The starting design is an antibody Fv against a KTSC domain-containing protein from a Verrucomicrobiota bacterium.

Target: MNMYAHPVKLAAVDAEMFESVGYVDGSRSLFIKFRNAPALCFEKVPRFRYQGLLAAPRKDAYYKTFIKDQFIAKAVEFPAAG

Starting design: VH: EVQLQQSGPELVQPGASVKISCKTSGYDFTSHWMHWVKQSHGKSLEWIGGILPGDGETSYKQSFKDKATLTVDKSSSTAYMELNSLTSEDSAVYYCATWNTTYWGQGTLVTVSA VL: DILLTQSPAILSVSPGERVSFSCRASQSIGFNLHWFQQRINGSPRLLIEYTAIPESGIPSRFSGSGSGTDFTLTINSVESEDIADYYCQQRDETSMTFGSGTKLEIK

Folding the sequences together gives this model.
Amino acid sequence: MNMYAHPVKLAAVDAEMFESVGYVDGSRSLFIKFRNAPALCFEKVPRFRYQGLLAAPRKDAYYKTFIKDQFIAKAVEFPAAG
Amino acid sequence: EVQLQQSGPELVQPGASVKISCKTSGYDFTSHWMHWVKQSHGKSLEWIGGILPGDGETSYKQSFKDKATLTVDKSSSTAYMELNSLTSEDSAVYYCATWNTTYWGQGTLVTVSA
Amino acid sequence: DILLTQSPAILSVSPGERVSFSCRASQSIGFNLHWFQQRINGSPRLLIEYTAIPESGIPSRFSGSGSGTDFTLTINSVESEDIADYYCQQRDETSMTFGSGTKLEIK
């Protein structure tokens, strides 16, 4: 399944709720693959929020504080991720 | 912390109008849709409509297009819903909710009595 | 227009039992199905979004599953504080639809 013209590169992360994240500069899209759940694409996310998520010592808390309630999301599918 | 605080209960006569407020804090009010939901006693939740405060764009469920009018005051981060030509069928609790429906106001009871 | 059909209207179970709530959409909505709890005199509380993503602070006994048109909310061991009405919802940026609800009663 290909929801975009090019695959999004996802980086593995150490978090309780999600397993990997990715970011596309051109569209300012932040992708989060949740454990045992669909991936979400967050729209219009500044790159520094992606960088902050990667750097955060408690990534689940960062997500809840700075991402979840600040940006519009939509569900996306990735092959065999889920 | 995101908070939505609604105006208090209203007791009104048939044929009147009522305007309910929803004051928001803790997020960028102008960038996100605000939605309104009706719940009649003992019944399900019914979406009324939404508004994007930044430019005033609205979307309404068809059955509410002639009943409800959504507006905002950007300077106070407050959304409003006006219900016109009230009948007993408009008696309900009305909620405002954020675009992702994570946060809801406490509800405003509107009672329309003969 | 998307219709959400919840069944059954009432579930009556004993504490500790596993219970499942059904929601069916009139057309495929992918994973865009969300679950709410509403206790008596309370505002709706988002439990699960996008089929299976739990909200922060939601007990782990709640889970969601499904895709397309058939969706399920499950409580794997019901507790007395779970007495409430449960609603499914689908939404996009500009509109939303709720199911008719299922009332959970504890014997």
């Amino acid at each position: 399944m290909n929801m975009y013209a090019h695959p999004v590169k996802l980086a593995a992360v150490d978090a309780e709720m999600f397993e990997s994240v990715g970011y596309v500069d051109g569209s300012r899209s932040l992708f989060i693959k949740f454990r045992n759940a669909p991936a979400l694409c967050f729209e219009k996310v500044p790159r520094f929020r992606y960088q902050g998520l990667l750097a955060a010592p408690r990534k689940d808390a960062y997500y809840k504080t700075f991402i979840k309630d600040q940006f519009i999301a939509k569900a996306v599918e990735f092959p065999a991720a889920g | 912390e995101v908070q939505l605080q609604q105006s208090g209960p209203e007791l009104v006569q048939p044929g009147a109008s009522v305007k309910i407020s929803c004051k928001t804090s803790g997020y960028d009010f102008t960038s996100h849709w605000m939605h309104w939901v009706k719940q009649s006693h003992g019944k399900s939740l019914e979406w009324i409509g939404g508004i994007l405060p930044g430019d005033g764009e609205t979307s309404y469920k068809q059955s509410f297009k002639d009943k409800a009018t959504l507006t905002v005051d950007k300077s106070s981060s407050t959304a409003y819903m006006e219900l016109n030509s009230l009948t007993s069928e408009d008696s309900a609790v009305y909620y405002c909710a954020t675009w992702n429906t994570t946060y809801w106001g406490q509800g405003t009871l509107v009672t329309v009595s003969a | 227009d998307i219709l959400l059909t919840q069944s059954p209207a009432i579930l009556s179970v004993s504490p500790g039992e596993r219970v499942s709530f059904s929601c069916r959409a009139s057309q495929s909505i992918g994973f865009n199905l969300h679950w709410f709890q509403q206790r008596i005199n309370g505002s709706p509380r988002l439990l699960i979004e996008y089929t299976a993503i739990p909200e922060s602070g939601i007990p782990s006994r709640f889970s969601g599953s499904g895709s397309g048109t058939d969706f399920t909310l499950t409580i794997n061991s019901v507790e007395s504080e779970d007495i409430a009405d449960y609603y499914c919802q689908q939404r996009d940026e500009t509109s939303m639809t709720f199911g008719s609800g299922t009332k959970l009663e504890i014997k």

Heavy CDR-H3 sits on the target's loop at Asp69. Light CDR-L2 lies across a largely hydrophobic patch including Phe34, Ala37, Leu40 and Ala73, while light Glu49 and Glu55 form salt bridges with target Lys68.

Antibody residues are marked heavy or light and numbered sequentially along each chain; unmarked residues are the target's. All structures and binding effects here come from computation, not experiment. Each mutant is compared with the reference, the best design so far.

## Heavy Thr102

How would you describe the impact of heavy Thr102→Asn on binding?

Prediction: negligible, most likely. This CDR-H3 threonine only grazes Lys68 and Asp69. Asparagine hydrogen-bonds to Asp69, but light Glu49 loses its salt bridge, so gain and loss may cancel.

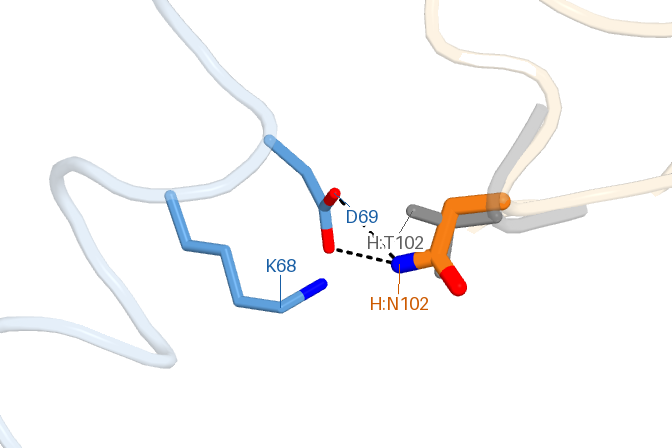
Heavy Thr102→Asn near Lys68 and Asp69, with the old side chain gray, the new one orange and target residues blue. Each close-up shows one of several predicted models, with close polar atoms joined by dashes; the description keeps to bonds found in a majority of the models.

## Light Thr94

Does the antibody bind better with light Thr94→Ile?

Prediction: no, about the same. Neither side chain keeps steady contact with the target from this CDR-L3 position, so threonine stays.

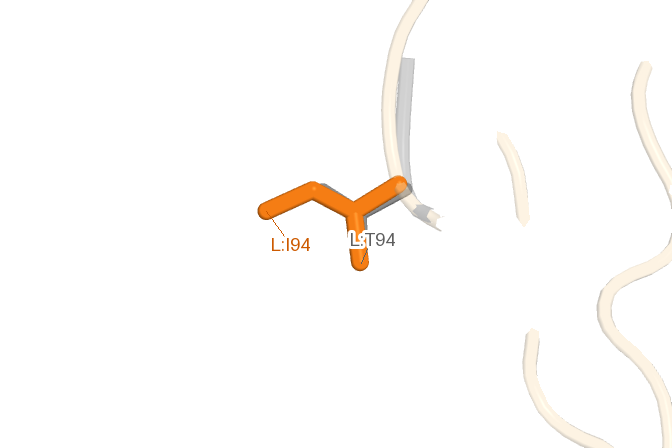
Light Thr94→Ile, with no target residue close enough to draw.

## Light Pro54

Claim: the light Pro54→His mutant binds better than the reference. Agree or disagree?

Prediction: disagree; it's about equal. The CDR-L2 proline brushes Met17, and histidine finds no lasting partner. Heavy His32 gains contact with Phe71, to no evident benefit.

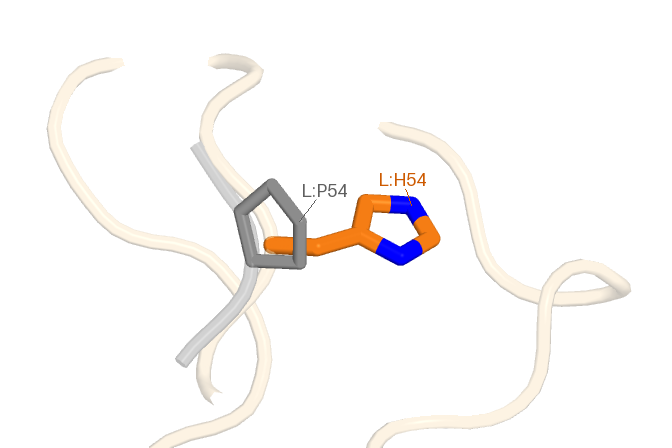
Light Pro54→His, with no target residue near enough to show.

## Heavy Trp99

Is the heavy Trp99→Thr mutant a weaker or stronger partner for the target?

Prediction: stronger, it appears. Tryptophan rests against Asp69. Threonine keeps that contact, hydrogen-bonds to Asp69's backbone and reaches Ile72.

Its neighbours adjust: heavy Trp33 meets Ile72, heavy Thr98 bonds to Asp69, and heavy Asn100 trades a bond to Asp69 for one to Lys68's backbone. Light Tyr50 loses a bond to Ala73, and light Ala52 eases off Ala37. The smaller, polar side chain probably lets CDR-H3 fit the loop more closely. This mutant becomes the reference.

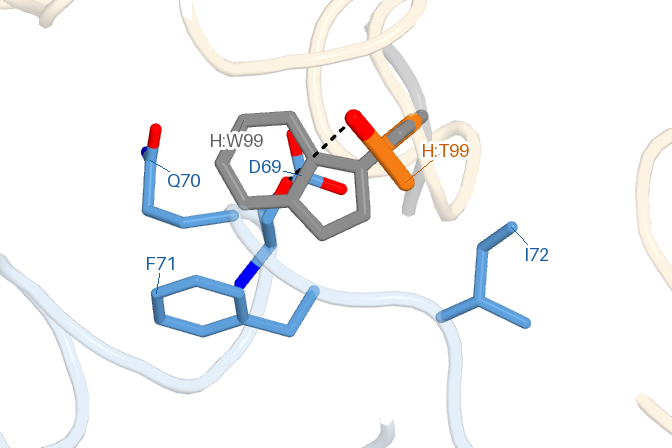
Heavy Trp99→Thr beside Asp69, Gln70, Phe71 and Ile72, with the old binder laid onto the new pose.

## Light Thr94 again

With heavy Thr99 in place, what is the impact of light Thr94→Ile?

Prediction: positive, most likely. Both side chains only skim Ile72, so contacts don't explain the gain. An edit that was neutral earlier can evidently matter in another background. It is carried forward.

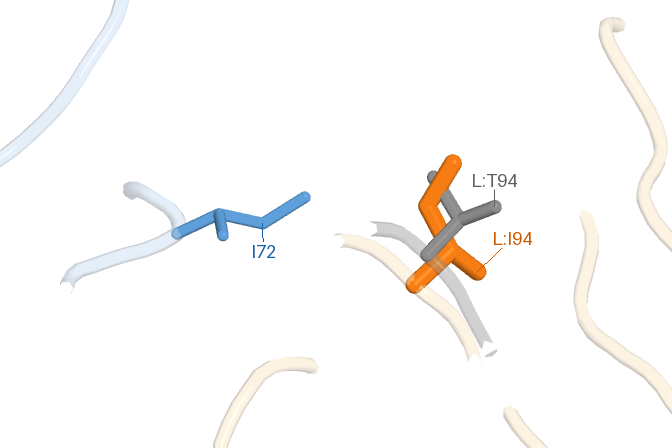
Light Thr94→Ile near Ile72.

## Light Phe31

Does the antibody bind better with light Phe31→Arg?

Prediction: no, worse. This CDR-L1 phenylalanine lies against Pro38 and Glu77. Arginine still touches Pro38 and forms a salt bridge with Glu77, but the ion pair may not repay the loss of an aromatic ring beside proline.

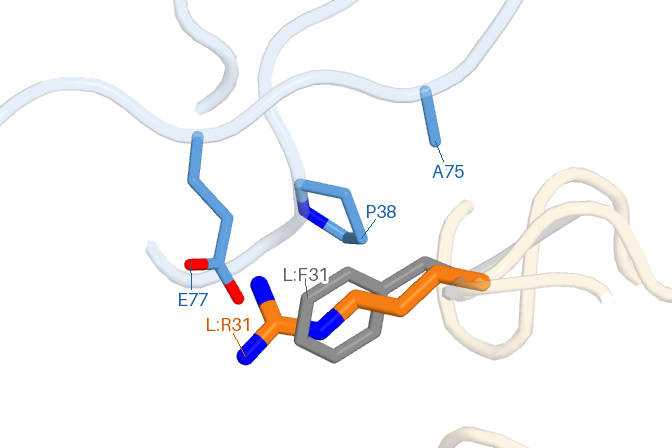
Light Phe31→Arg near Pro38, Ala75 and Glu77.

## Light Asp92

Claim: light Asp92→Tyr improves on the reference. Agree or disagree?

Prediction: disagree; it binds worse. In CDR-L3, a salt bridge to Lys74 gives way to a hydrogen bond from the antibody's backbone. Heavy Thr99 gains Phe71, but heavy Thr102 loses its bond to Lys68, and light Ile53 leaves Phe34 and Leu40. Both the missing charge and these shifts may contribute.

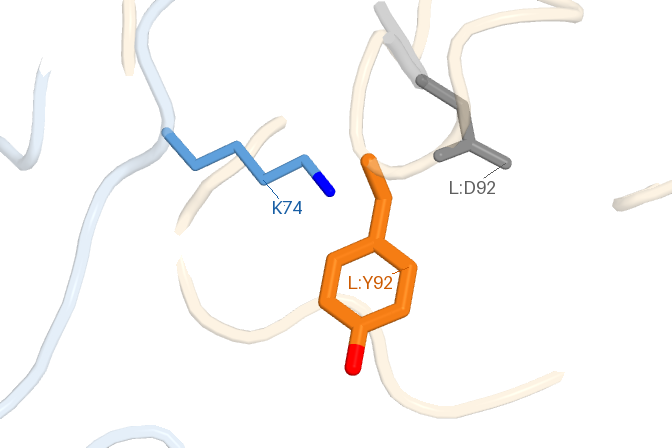
Light Asp92→Tyr beside Lys74.

## Light Glu93

Is the light Glu93→Leu mutant a weaker or stronger partner?

Prediction: weaker, it appears. Glutamate sits near the like-charged Glu43 but pairs with Lys74. Leucine removes both interactions and only grazes Glu43 and Ile72, suggesting that the attraction outweighs the repulsion.

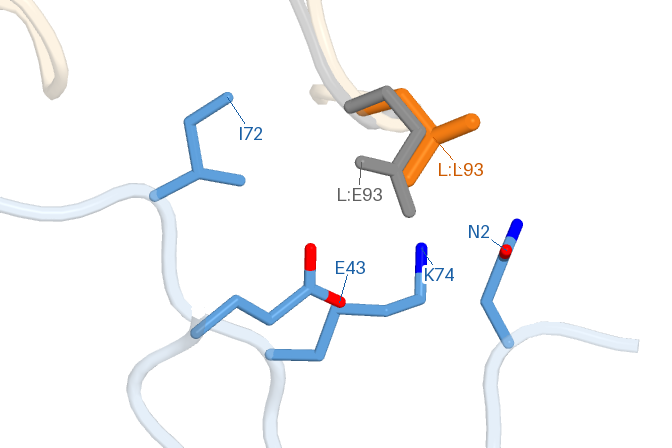
Light Glu93→Leu among Asn2, Glu43, Ile72 and Lys74.

## Light Ser56

How would you describe the impact of light Ser56→Arg?

Prediction: strongly negative, most likely. The CDR-L2 serine hydrogen-bonds to Lys64, on a target helix. Arginine puts a positive charge beside that lysine instead, and light Ile53 loses Leu40. Repulsion is a plausible cause.

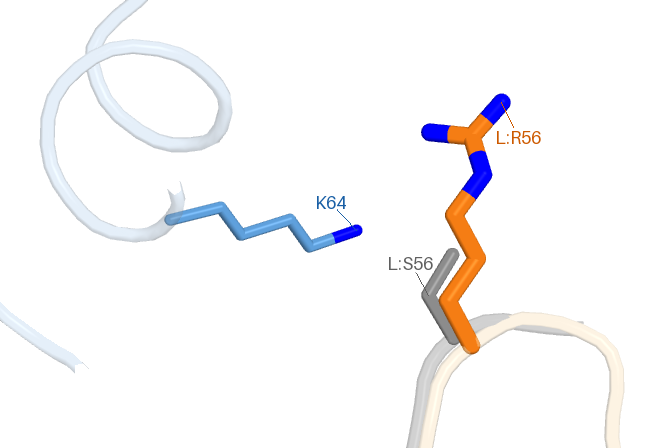
Light Ser56→Arg beside Lys64.

## Heavy Asn100 and light Ile53

Does the antibody bind better with heavy Asn100→Lys and light Ile53→Phe together?

Prediction: no, far worse. In the reference, heavy Asn100 bonds to the backbone of Lys68 and Phe71, and through its own backbone to Asp69. Light Ile53 nestles against Phe34, Ala37 and Leu40. The mutant cannot be placed reliably on the target, and this pair alone cannot tell us which edit is responsible.

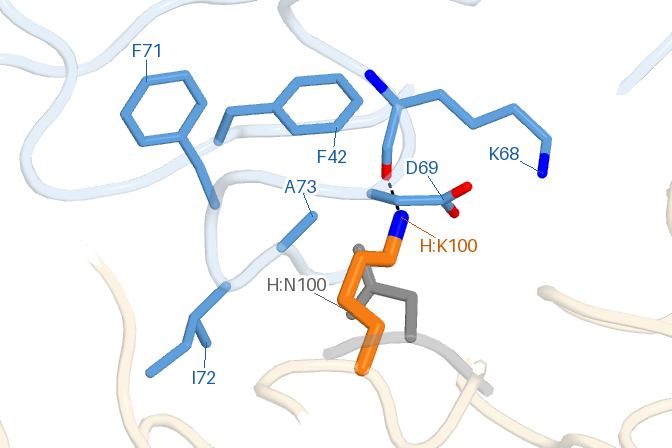
Heavy Asn100→Lys with Phe42, Lys68, Asp69, Phe71, Ile72 and Ala73.

## Light Glu49

Claim: the light Glu49→Trp mutant is the better binder. Agree or disagree?

Prediction: disagree; it binds far worse. This framework glutamate pairs with Lys68, whereas tryptophan leaves the binding arrangement uncertain. Bulk may matter alongside charge, since the heavy Asn102 mutant loses the same bridge with no net cost.

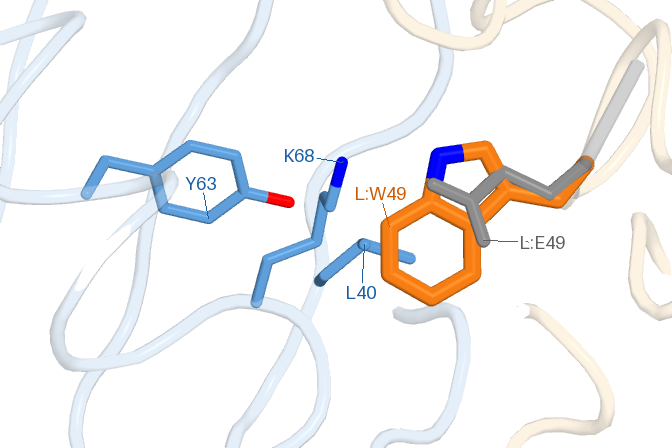
Light Glu49→Trp near Leu40, Tyr63 and Lys68.

## Light Ile53

Does light Ile53→Phe alone make a weaker or stronger partner?

Prediction: much weaker, it appears. Phenylalanine keeps Phe34 and Ala37 but misses Leu40, and light Tyr50 loses Ala73. Heavy Thr99 reaching Gln70 and light Glu93 leaving Glu43 do not compensate. The ring is hydrophobic, but probably too large or too flat for this spot.

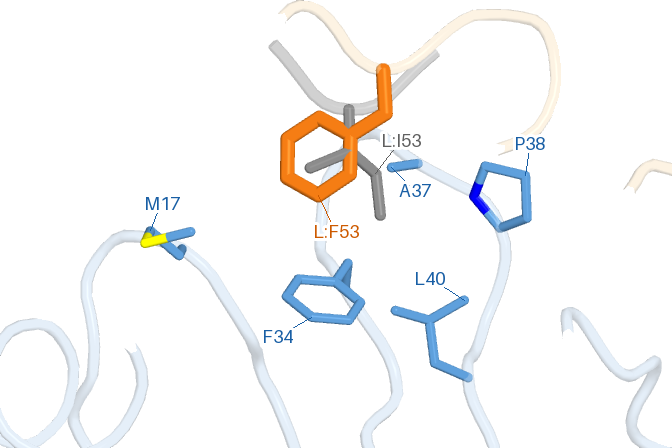
Light Ile53→Phe among Met17, Phe34, Ala37, Pro38 and Leu40.

## Heavy Ser31 and Asn100

What is the combined impact of heavy Ser31→His and heavy Asn100→Asp?

Prediction: strongly negative, most likely. The CDR-H1 serine touches and hydrogen-bonds to Gln70 in the reference; the mutant has no dependable pose. Aspartate lacks asparagine's hydrogen-bond donor and brings negative charge near Asp69, but neither edit is isolated here.

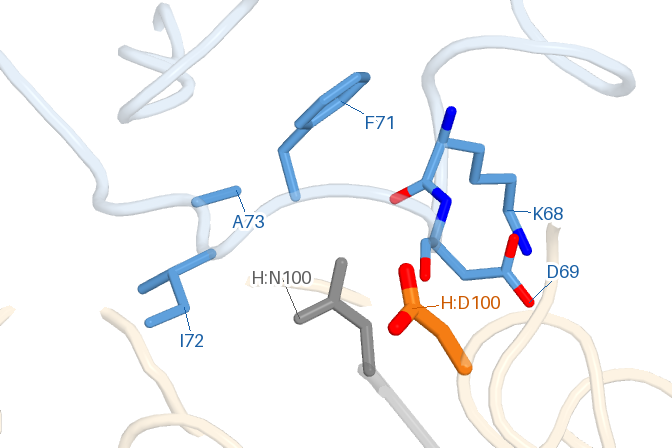
Heavy Asn100→Asp with Lys68, Asp69, Phe71, Ile72 and Ala73.

## Heavy Asn100

Does the antibody bind better with heavy Asn100→Lys alone?

Prediction: no, far worse. Again no convincing complex emerges, so this edit suffices for a large loss. Long, charged lysine probably cannot reproduce the short amide's bonds to the target backbone.

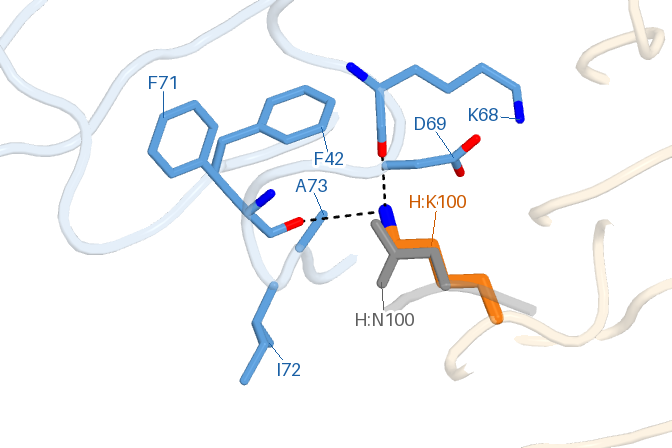
Heavy Asn100→Lys alone, near Phe42, Lys68, Asp69, Phe71, Ile72 and Ala73.

## Heavy Asn100 again

Claim: heavy Asn100→Leu improves on the reference. Agree or disagree?

Prediction: disagree; it binds far worse, and its placement is uncertain. Leucine is close to asparagine in size, but its side chain cannot hydrogen-bond. Together, the substitutions here suggest that the amide itself matters.

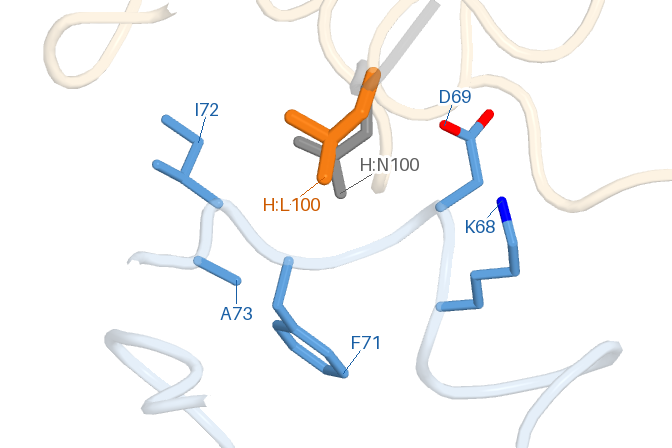
Heavy Asn100→Leu near Lys68, Asp69, Phe71, Ile72 and Ala73, with the mutant laid onto the earlier design's pose.

## Heavy His32 and light Ala52

With heavy His32→Ser and light Ala52→Leu, is the antibody a weaker or stronger partner?

Prediction: stronger, it appears. Histidine leans on Asp69 and Gln70; serine touches Gln70 and hydrogen-bonds to it. Leucine packs against Ala37 and Pro38, which alanine scarcely reaches.

Heavy Thr99 shifts its packing from Asp69 to Gln70 and Phe71, while heavy Ser31 loses packing on Gln70 and light Phe31 on Glu77. The new bond and the added hydrophobic contact could each help, and we cannot divide the credit. Both edits are kept.

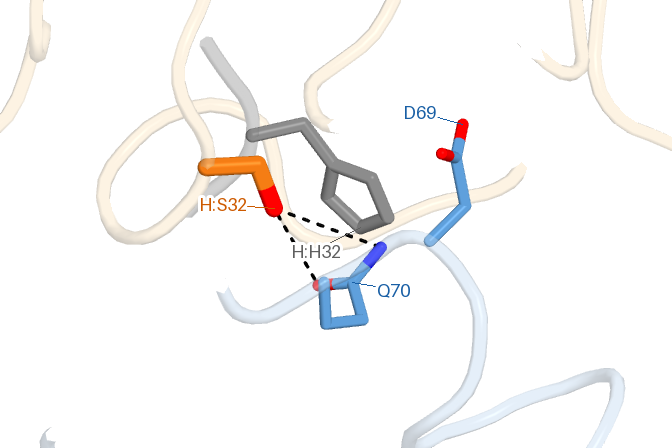
Heavy His32→Ser beside Asp69 and Gln70.

## Heavy Trp33

How would you describe the impact of heavy Trp33→Tyr?

Prediction: negligible, most likely. Both CDR-H1 rings rest on Ile72, so either aromatic seems adequate. Tryptophan stays.

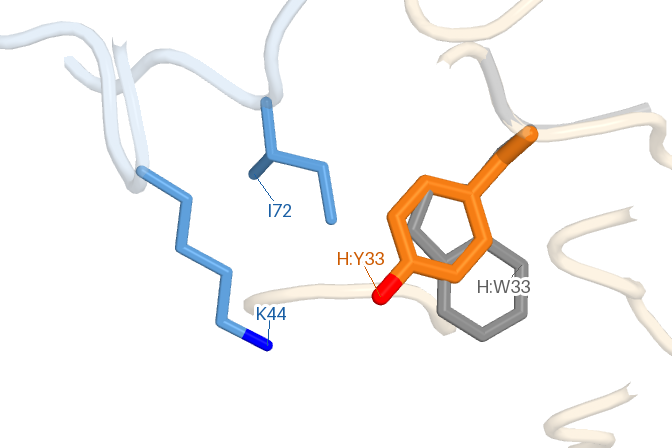
Heavy Trp33→Tyr near Lys44 and Ile72.

## The final design

The best design carries heavy His32→Ser and Trp99→Thr with light Ala52→Leu and Thr94→Ile. It is predicted to bind far better than the start, with a confidently modelled interface.

Final design: VH: EVQLQQSGPELVQPGASVKISCKTSGYDFTSSWMHWVKQSHGKSLEWIGGILPGDGETSYKQSFKDKATLTVDKSSSTAYMELNSLTSEDSAVYYCATTNTTYWGQGTLVTVSA VL: DILLTQSPAILSVSPGERVSFSCRASQSIGFNLHWFQQRINGSPRLLIEYTLIPESGIPSRFSGSGSGTDFTLTINSVESEDIADYYCQQRDEISMTFGSGTKLEIK

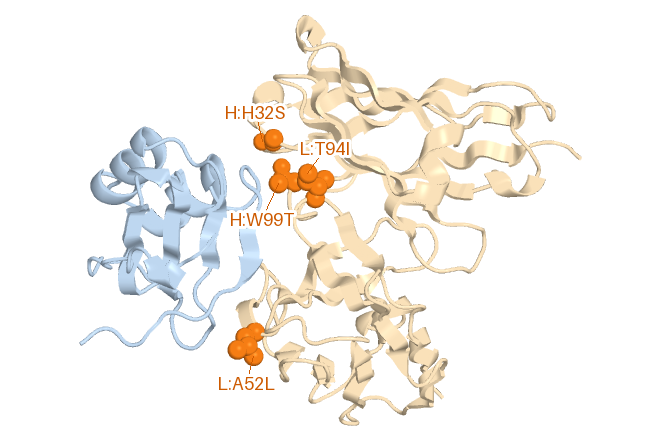
The whole final complex, with the target pale blue, the binder pale orange and the changed side chains as orange spheres.

## What does this target want?

Along the loop from Lys68 to Ile72, the predictions favor small polar side chains: above all heavy Asn100, supported by heavy Thr99, with heavy Ser32, Thr98 and Thr102 adding hydrogen bonds. An aromatic at heavy 33 covers Ile72.

On the hydrophobic patch, they favor branched aliphatic residues, light Ile53 and possibly Leu52, flanked by light Tyr50 and Phe31. Light Ile94 is also favored, for reasons that remain unclear.

Near the target's lysines, they favor light Ser56 by Lys64 and acids by Lys68, where light Glu49 and Glu55 sit. Light Asp92 and Glu93 also look worth keeping, although their bridges to Lys74 do not persist in the final model.

They argue against replacing heavy Asn100, putting large rings at light 49 or 53, bringing positive charge to Lys64, or trading light Phe31's ring for a salt bridge.